Refining a minibinder against a PadR family protein

The target is a transcription regulator PadR N-terminal domain-containing protein, and the binder is a helical minibinder of 86 residues.

Target sequence: MKIENTKAQMRKGVLEYCILSILRDEDAYVAEILDTLKDAKLLVVEGTIYPLLTRLKNAGLLSYRWEESTSGPPRKYYGLTETGKLFLKELSSTWDDLHNAVTKVTTKKTKQDE

Starting design: SELKKRFEEIKKKYDGMSAEELAKALEELIDLIKDPEIRERYYEAIDSIYGESNNLTPEERERDIKASFYTLMEQLEKALEKEENQ

Predicted structure:
């Protein structure tokens, strides 16, 4: 419905930042990225991760390698490129600013110095 | 269940399937999803996997796409099982 589409659009802007942040500490399978996002209630439909991963990969922020498996096909293991690490640093700062700005506009004012 | 049998059949045939054949099999399973918004997300996932840029040979690219479709299939299996239990 319309509200669910609006909710999805609100989350879409931060999901890429979240994916980059998950990969900051160590490389991960797609399933591990999905589990983290789902546990945090940031992702409802599993298939929605693929456009995000493709966009980040094509922008040069992610790379991947195949990790061989003895049972089934190899798994795609994603990590940050050097460009991705630099981009994440900028996004972290931008997120802090955005979070503060949105909070200031959307919440009831409390007593504090402005 | 009938869904589990269909997924197991694809897993058994996987090595002999082309990426295109696997995509078609997945699309038939995606069509079983009742929620049209969720169906669209899975169709977008297939397109995104095809659209990933790389410097692979055609043979390597075929394997790359097939492996990504397999991972998507595992997620699709979970999504359909969730709907079935509702």
């Amino acid at each position: 419905m319309k509200i669910e589409n609006t909710k999805a659009q609100m989350r879409k802007g931060v999901l890429e930042y979240c994916i980059l942040s998950i990969l900051r500490d160590e490389d991960a399978y797609v399933a591990e990225i999905l589990d983290t996002l789902k546990d945090a209630k940031l992702l409802v439909v599993e298939g929605t991760i693929y456009p995000l991963l493709t966009r980040l990969k094509n922008a040069g922020l992610l790379s991947y390698r195949w990790e061989e498996s003895t049972s089934g096909p190899p798994r795609k293991y994603y990590g940050l490129t050097e460009t991705g690490k630099l981009f994440l640093k900028e996004l972290s700062s931008t997120w802090d600013d955005l979070h503060n700005a949105v909070t200031k506009v959307t919440t009831k004012k409390t007593k504090q110095d402005e | 269940s009938e869904l589990k049998k269909r997924f197991e059949e694809i897993k058994k045939k996987y090595d002999g399937m082309s990426a295109e054949e696997l995509a078609k099999a997945l699309e038939e399973l995606i069509d079983l999803i009742k929620d049209p918004e969720i169906r669209e997300r899975y169709y977008e996932a297939i397109d995104s996997i095809y659209g990933e840029s790389n410097n692979l040979t055609p043979e390597e690219r075929e394997r790359d796409i097939k492996a990504s479709f397999y991972t998507l299939m595992e997620q699709l299996e979970k999504a359909l099982e969730k709907e079935e239990n509702q």

All structures and binding changes here come from computed assessments of each variant's interface, not from measurements.

The starting design meets the target mainly through its third and fourth helices and the loop between them. Along helix 3, binder Ile38, Arg41 and Tyr42 gather around target Val45, while binder Ala45, Ser48 and Ile49 lie against target Tyr50. Binder Gly51, Glu52 and Ser53 make polar contacts around target Lys57, Asn58, Lys76 and Tyr78. On helix 4, binder Asp64 meets target Tyr64, Trp66 and Lys76, binder Tyr70 rests on target Pro73, and binder Leu72 and Gln75 return to target Tyr50. Each round makes one or more changes to the best design so far, called the parent sequence.

Round 1. The thing to know about p.Gln75Phe is that it strengthens the predicted interaction with the target. On binder helix 4, Gln75 touches target Leu34, Glu46 and Tyr50 and hydrogen-bonds to Tyr50. Phenylalanine gives up that bond, keeps the packing and also reaches target Val30 and Ala31. A nonpolar side chain probably suits this largely hydrophobic patch better than an amide does. The change is carried forward.

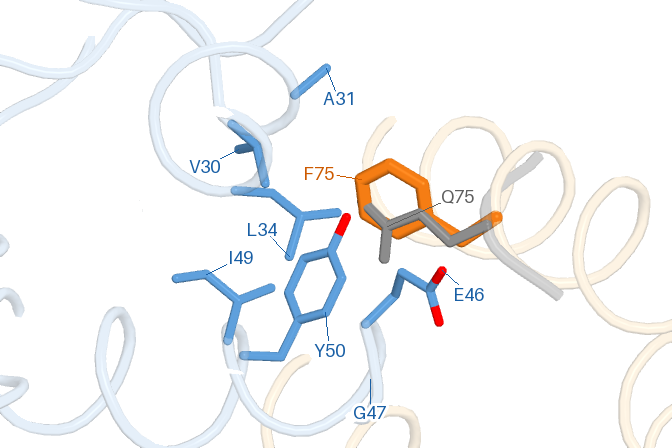
Binder p.Gln75Phe near target Val30, Ala31, Leu34, Glu46 and Tyr50, with the old side chain in gray, the new one in orange and target residues in blue. Throughout, dashed lines are the polar contacts of just the one model drawn; some don't hold up in repeat predictions, and the text doesn't count them.

Round 2. The pair p.Ala67Asn/p.Tyr70Trp is expected to leave binding about as it is. Both sit on binder helix 4. Asparagine touches target Trp66 as alanine does, and the larger tryptophan ring extends the contact with target Pro73 to Gly72. The changes may each matter little or may offset one another. The parent sequence stays.

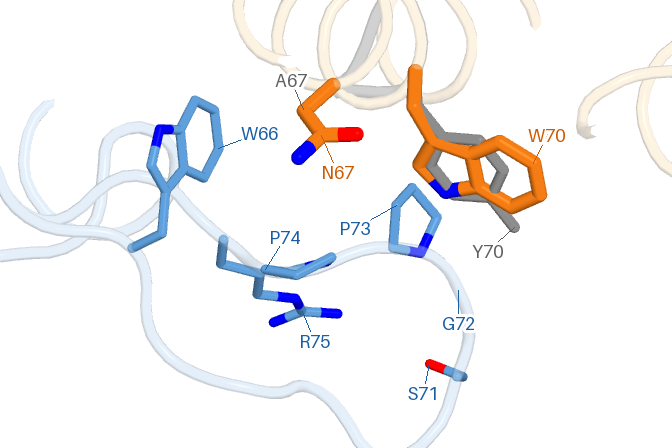
Binder p.Ala67Asn/p.Tyr70Trp beside target Trp66, Gly72 and Pro73.

Round 3. Carrying p.Ala67Val/p.Phe75Tyr, the binder forms a predicted interaction far weaker than that of the parent sequence. Beforehand, binder Ala67 touches target Trp66 and binder Phe75 occupies the patch around target Leu34. The variant cannot be placed reliably, so its contacts are unknown. A branched valine could crowd its neighbors, or the tyrosine hydroxyl could be costly to bury, but the effects cannot be separated. Neither change is kept.

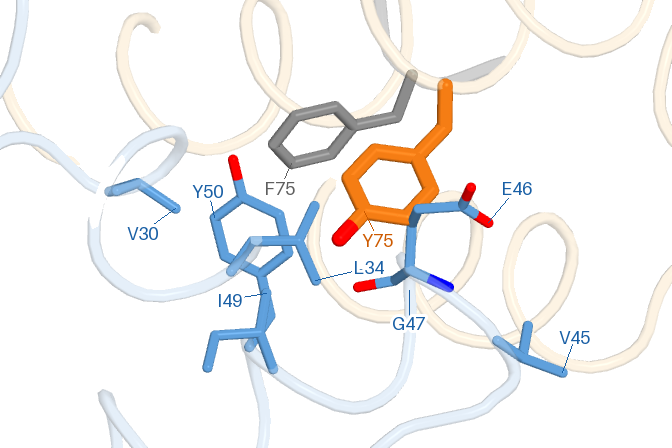
Binder p.Phe75Tyr, laid onto the earlier design's pose, near target Val30, Leu34, Glu46 and Tyr50.

Round 4. For the p.Phe75Ile variant, the computed verdict is inconsequential. Isoleucine keeps target Leu34 and Glu46 but no longer reaches Val30, Ala31 or Tyr50. Elsewhere, binder Tyr42 gains a hydrogen bond to the backbone of target Gly47, and binder Glu74 gains one to target Tyr29. These may compensate, or hydrophobic character may matter more here than the ring itself. The parent sequence retains Phe75.

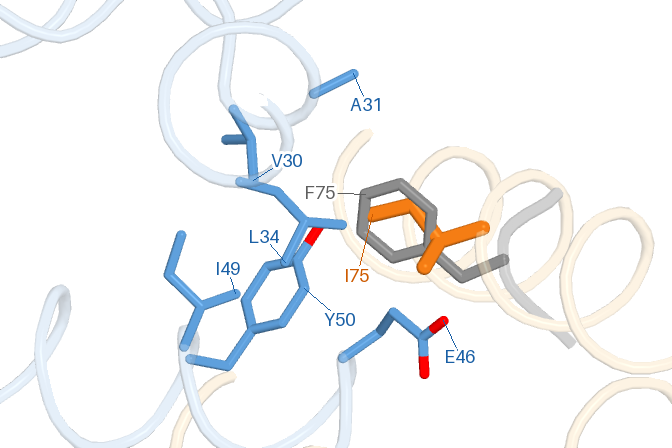
Binder p.Phe75Ile with target Val30, Ala31, Leu34, Glu46 and Tyr50.

Round 5. In terms of predicted binding, p.Arg41Ser/p.Tyr70Trp makes the binder superior to the parent sequence. On binder helix 3, the long, charged Arg41 lies against target Val45 and Thr48, whereas the small serine sits against target Gly47. Binder Trp70 again covers target Gly72 and Pro73, and binder Tyr42 loses touch with target Val45. Round 2 suggests that the serine contributes, but neither change is tested alone, so the credit belongs to the pair. Both are carried forward.

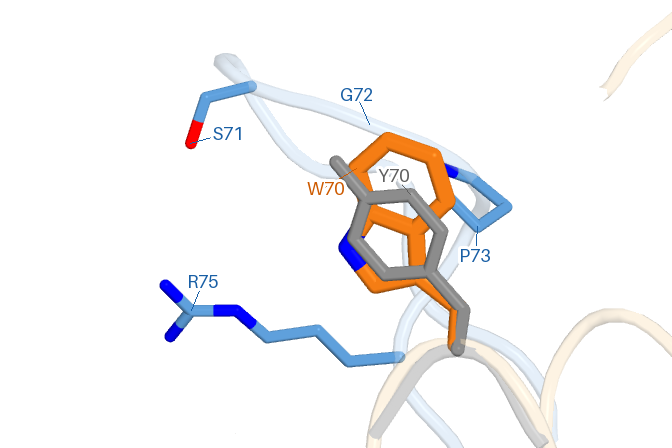
Binder p.Tyr70Trp beside target Ser71, Gly72, Pro73 and Arg75.

Round 6. Upon p.Asp64Val, the complex is predicted to form less readily. On binder helix 4, Asp64 hydrogen-bonds to target Tyr64 and forms a salt bridge with target Lys76. Valine preserves the packing against target Tyr64 and Trp66 but can make neither polar interaction, which suggests that packing alone is not enough here. The aspartate stays.

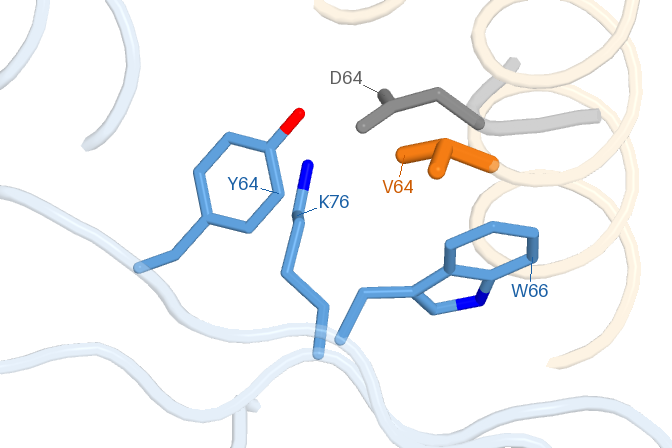
Binder p.Asp64Val among target Tyr64, Trp66 and Lys76.

Round 7. The thing to know about p.Tyr14Lys/p.Glu52Asp is that it greatly weakens the modelled interaction. On binder helix 1, either residue at position 14 touches target Pro73. In the binder loop, Glu52 reaches target Lys76 with a salt bridge and Tyr78 with a hydrogen bond, while the shorter aspartate pairs with target Lys57 instead. Nearby backbone hydrogen bonds with target Thr54 and Asn58 also disappear. Lost reach is a plausible cause, although the lysine may share responsibility. The parent sequence is unchanged.

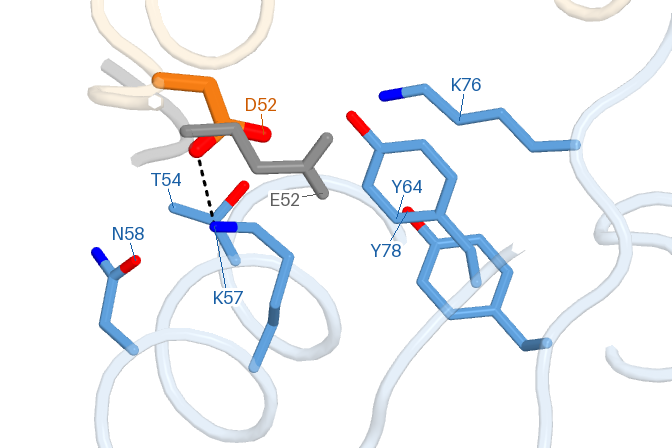
Binder p.Glu52Asp with target Thr54, Lys57, Asn58, Lys76 and Tyr78.

Round 8. The change p.Ala45Leu is expected to weaken binding sharply. On binder helix 3, Ala45 fits against target Gly47 and Tyr50. Leucine touches the same residues, but binder Ile38 loses target Val45, and binder Ser48 loses both its packing against target Tyr50 and its backbone hydrogen bond with Thr54. The extra bulk seems to wedge the facing helices apart. Alanine is retained.

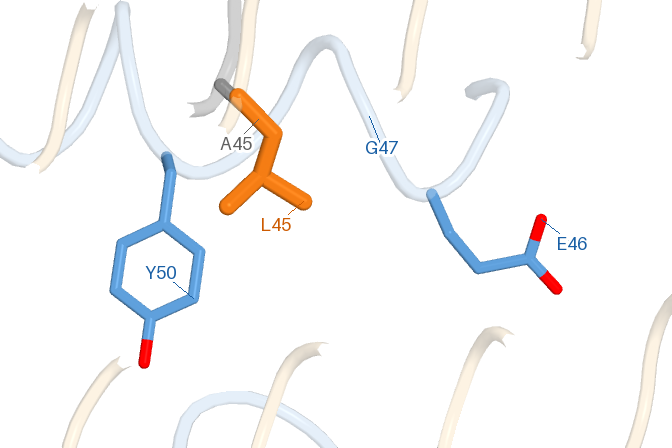
Binder p.Ala45Leu facing target Glu46, Gly47 and Tyr50.

Round 9. Carrying p.Gly51Lys, the binder forms a computed interaction stronger than that of the parent sequence. At the end of binder helix 3, both residues make the same backbone hydrogen bond with target Asn58, so the contacts do not explain the gain. Lysine generally favors a helix more than glycine does and may steady this segment. It joins the parent sequence.

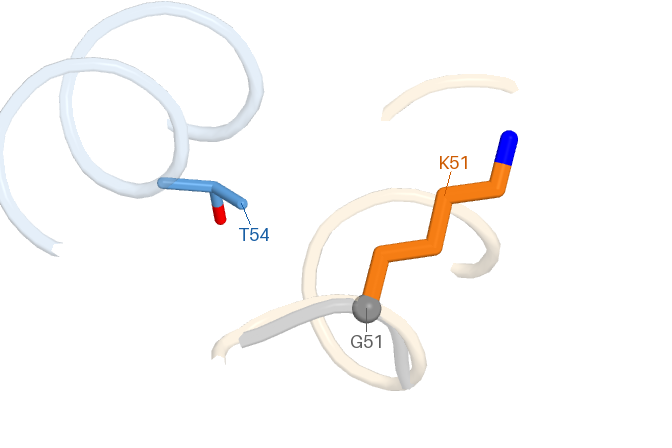
Binder p.Gly51Lys near target Thr54.

Round 10. For the p.Phe75Asn variant, the predicted verdict is strongly detrimental. The ring's packing against target Val30, Ala31, Leu34 and Tyr50 gives way to a hydrogen bond with Tyr50, and binder Ile38, Ala45 and Ser48 lose contacts too. New contacts from binder Lys11 to target Ser71 and Pro73 apparently do not compensate. As with the original glutamine, an amide seems a poor match for this patch. Phenylalanine stays.

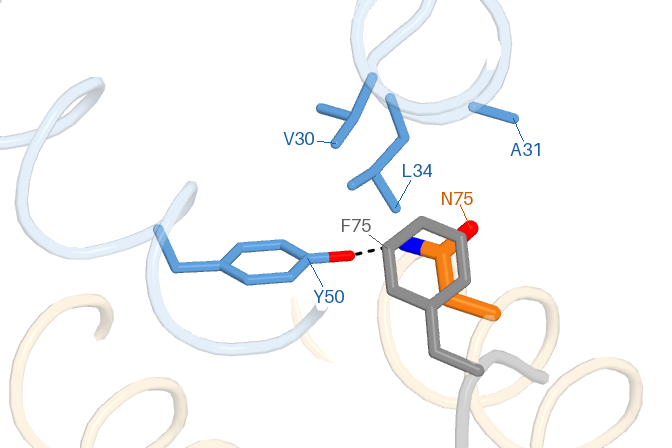
Binder p.Phe75Asn with target Val30, Ala31, Leu34 and Tyr50.

Round 11. In terms of modelled binding, p.Glu37Met/p.Lys51Tyr makes the binder inferior to the parent sequence. On binder helix 3, Glu37 has no lasting contact with the target, and methionine only grazes target Asn5. Tyrosine keeps the lysine's backbone hydrogen bond with target Asn58. These contacts offer no clear reason for the decline, and both changes are dropped.

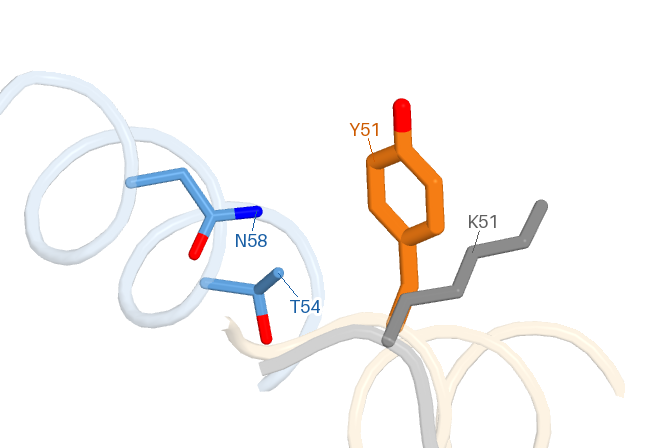
Binder p.Lys51Tyr near target Thr54 and Asn58.

Round 12. Upon p.Ala45Glu/p.Leu72Tyr, the complex is expected to form far less readily. In the parent sequence, binder Ala45 and Leu72 meet target Tyr50 from helices 3 and 4. The variant has no trustworthy modelled placement from which to read new contacts. Both replacements are larger and more polar, and crowding at position 45 would agree with round 8, but either could be responsible. Neither is kept.

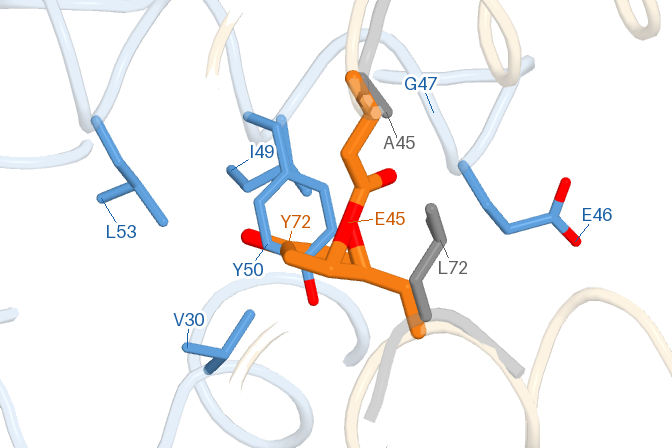
Binder p.Ala45Glu/p.Leu72Tyr, laid onto the earlier design's pose, near target Val30, Gly47, Tyr50 and Leu53.

Round 13. The thing to know about p.Ser48Gln/p.Ala67Glu is that it severely weakens the predicted interaction. Binder Ser48 nestles against target Tyr50 and Pro51 and has a backbone hydrogen bond with Thr54, while glutamine keeps only Pro51. Binder position 67 goes from brushing target Pro73 and Pro74 to resting on Trp66. Binder Lys51 and Ser53 also lose hydrogen bonds with target Asn58. The end of helix 3 may be displaced, though this round cannot separate the changes. The parent sequence stays.

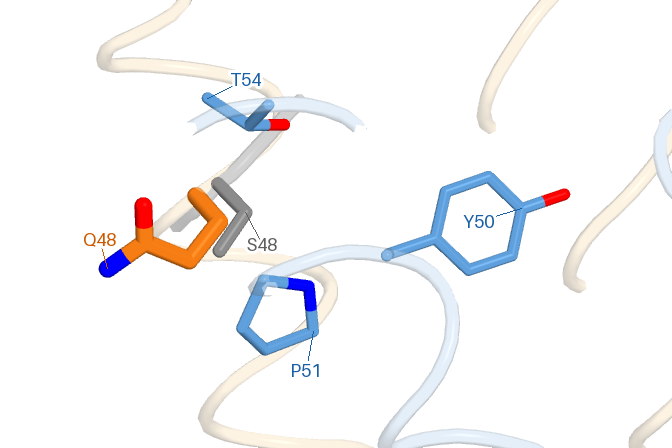
Binder p.Ser48Gln beside target Tyr50, Pro51 and Thr54.

Round 14. The change p.Glu27Lys is expected to leave binding essentially as is. On binder helix 2, neither side chain makes a persistent contact with the target, which probably explains why even a charge reversal has so little effect. The change is not carried forward.

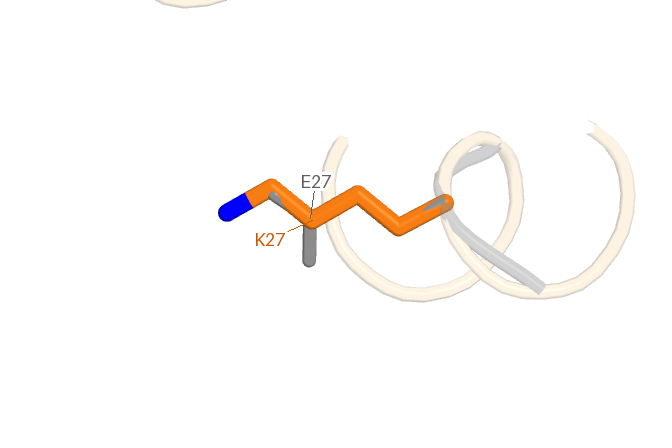
Binder p.Glu27Lys, with no target residue close enough to be drawn.

Round 15. Carrying p.Ile38Lys/p.Ala67Gly, the binder forms a predicted interaction stronger than that of the parent sequence. On binder helix 3, lysine keeps the isoleucine's contact with target Val45 and extends to Glu46, where its positive charge may be welcome. Binder Tyr42 now touches and hydrogen-bonds to that glutamate, and binder Ser41 reaches target Val45. On helix 4, binder Gly67 only skims target Trp66, and binder Asp64 loses its salt bridge with target Lys76. The new contacts cluster near the lysine, but neither change is isolated. Both enter the parent sequence.

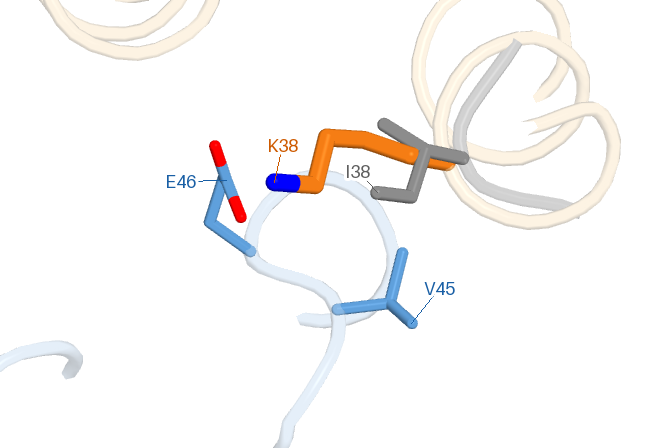
Binder p.Ile38Lys beside target Val45 and Glu46.

Round 16. For the p.Ser48Val variant, the computed verdict is highly detrimental. Valine touches target Pro51 and Thr54 but lacks the serine's contact with target Tyr50 and its backbone hydrogen bond with Thr54. Although some contacts form elsewhere, binder Lys38, Ser41 and Lys51 all lose interactions. A branched side chain probably takes up too much room for helix 3 to sit as before. Serine is retained.

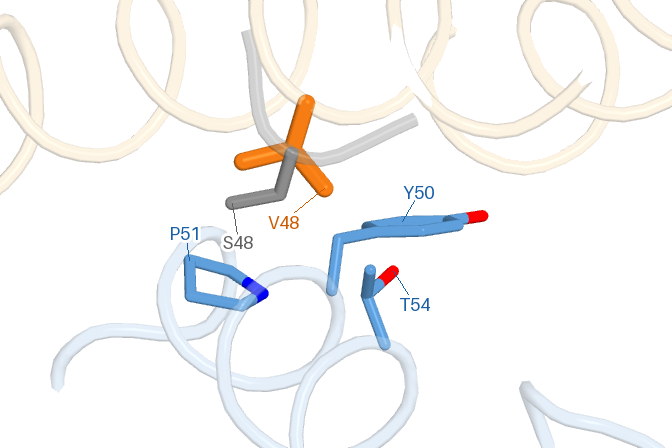
Binder p.Ser48Val facing target Tyr50, Pro51 and Thr54.

Round 17. In terms of expected binding, p.Ser48Tyr/p.Asp64Val makes the binder far inferior to the parent sequence. Binder Tyr48 touches target Pro51 and Thr54 but loses Tyr50 and the backbone hydrogen bond. Binder Val64 keeps only packing against target Trp66, without the aspartate's hydrogen bonds. A new salt bridge from binder Arg63 to target Glu68 does not rescue the pair. Valine alone is unfavorable in round 6, and the bulky tyrosine likely adds to the cost. Both are dropped.

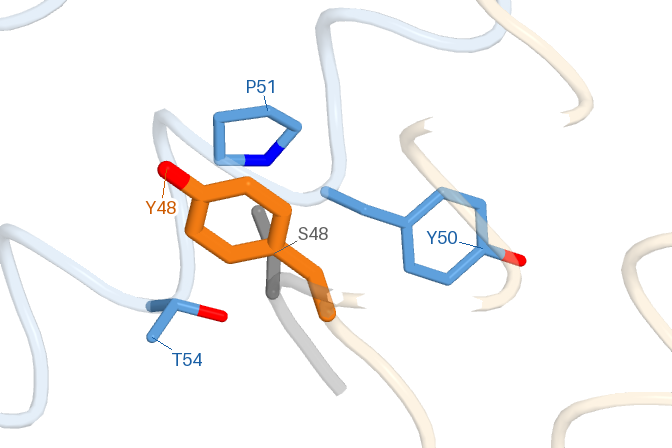
Binder p.Ser48Tyr with target Tyr50, Pro51 and Thr54.

Round 18. Upon p.Glu52Trp, the modelled complex forms less readily. From the binder loop, tryptophan spreads over target Leu53, Thr54, Lys57, Tyr64, Lys76 and Tyr78 and makes a backbone hydrogen bond with Lys57. However, the glutamate's salt bridge to target Lys76 and hydrogen bond to Tyr78 vanish, as do the backbone hydrogen bonds that link binder Lys51 and Ser53 to the target. Broader contact apparently cannot replace well-placed polar interactions. Glutamate stays.

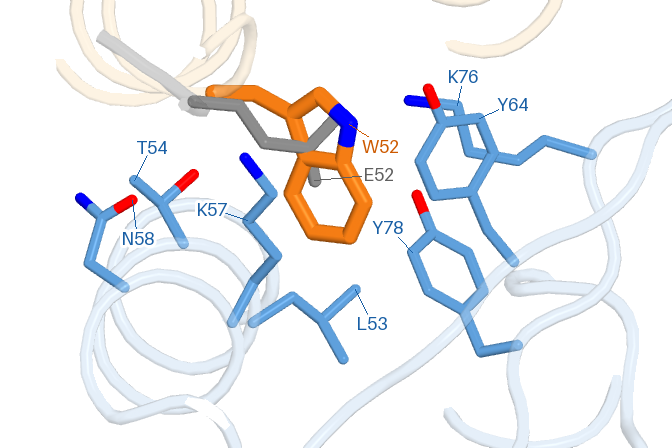
Binder p.Glu52Trp among target Leu53, Thr54, Lys57, Tyr64, Lys76 and Tyr78.

Round 19. The thing to know about p.Ser48Gln on its own is that it greatly weakens the computed interaction. Glutamine still touches target Tyr50 and Pro51, but the backbone hydrogen bond with target Thr54 is gone. Along helix 3, binder Lys38, Ala45 and Lys51 lose their contacts with target Val45, Gly47 and Asn58, respectively. Together with the valine and tyrosine variants, this suggests that position 48 has little room to spare. The change is not kept.

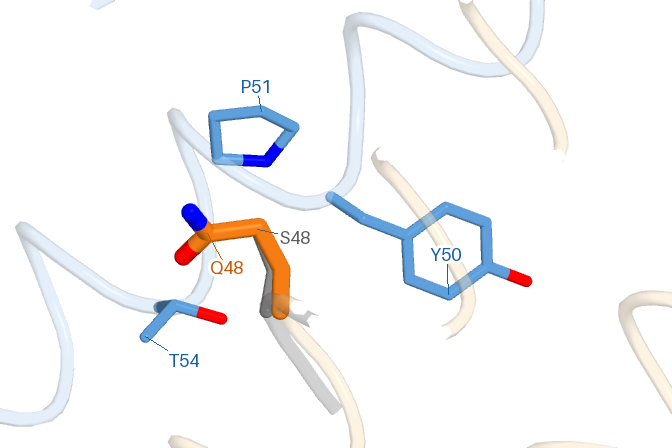
Binder p.Ser48Gln near target Tyr50, Pro51 and Thr54.

The best design overall is the one from round 15, which differs from the start by p.Ile38Lys/p.Arg41Ser/p.Gly51Lys/p.Ala67Gly/p.Tyr70Trp/p.Gln75Phe. It is predicted to bind far better than the starting design, and its interface is modelled with confidence.

Final design: SELKKRFEEIKKKYDGMSAEELAKALEELIDLIKDPEKRESYYEAIDSIYKESNNLTPEERERDIKGSFWTLMEFLEKALEKEENQ

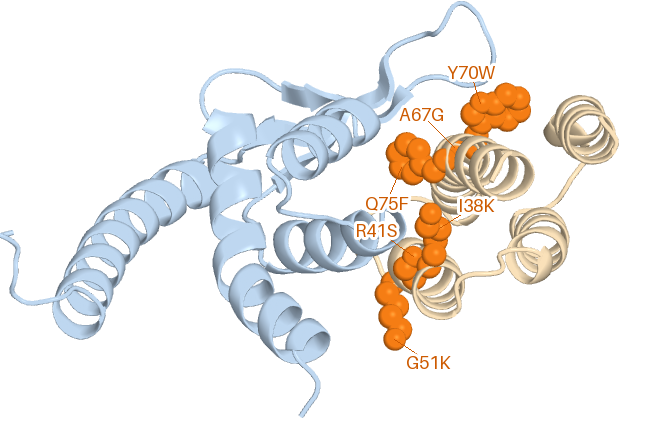
The whole final complex, with the target in pale blue, the binder in pale orange and the side chains that differ from the start as orange spheres.

The predictions favor a binder that fits closely around target Tyr50. On helix 3, that means small side chains, alanine at binder position 45 and serine at 48, with binder Ile49 and, from helix 4, Leu72 also resting against the tyrosine. Binder position 75 does best with a hydrophobic side chain near target Leu34, where phenylalanine and isoleucine fare about equally.

Around this core, the predictions favor specific polar contacts: glutamate at binder position 52, long enough to reach target Lys76 and Tyr78, and aspartate at 64, bonded to target Tyr64 and Trp66. Lysine is the preferred residue among those tried at binder position 51, although its contact is through the backbone. Binder Ser41 with Trp70, and Lys38 with Gly67, are supported only as pairs.

The changes to avoid, on these predictions, are added bulk at binder positions 45 and 48, an amide at 75, and trading the carboxylates at 52 and 64 for nonpolar packing. A larger side chain is a poor bargain when it disturbs the seating of helix 3 or the backbone hydrogen bonds with target Thr54 and Asn58.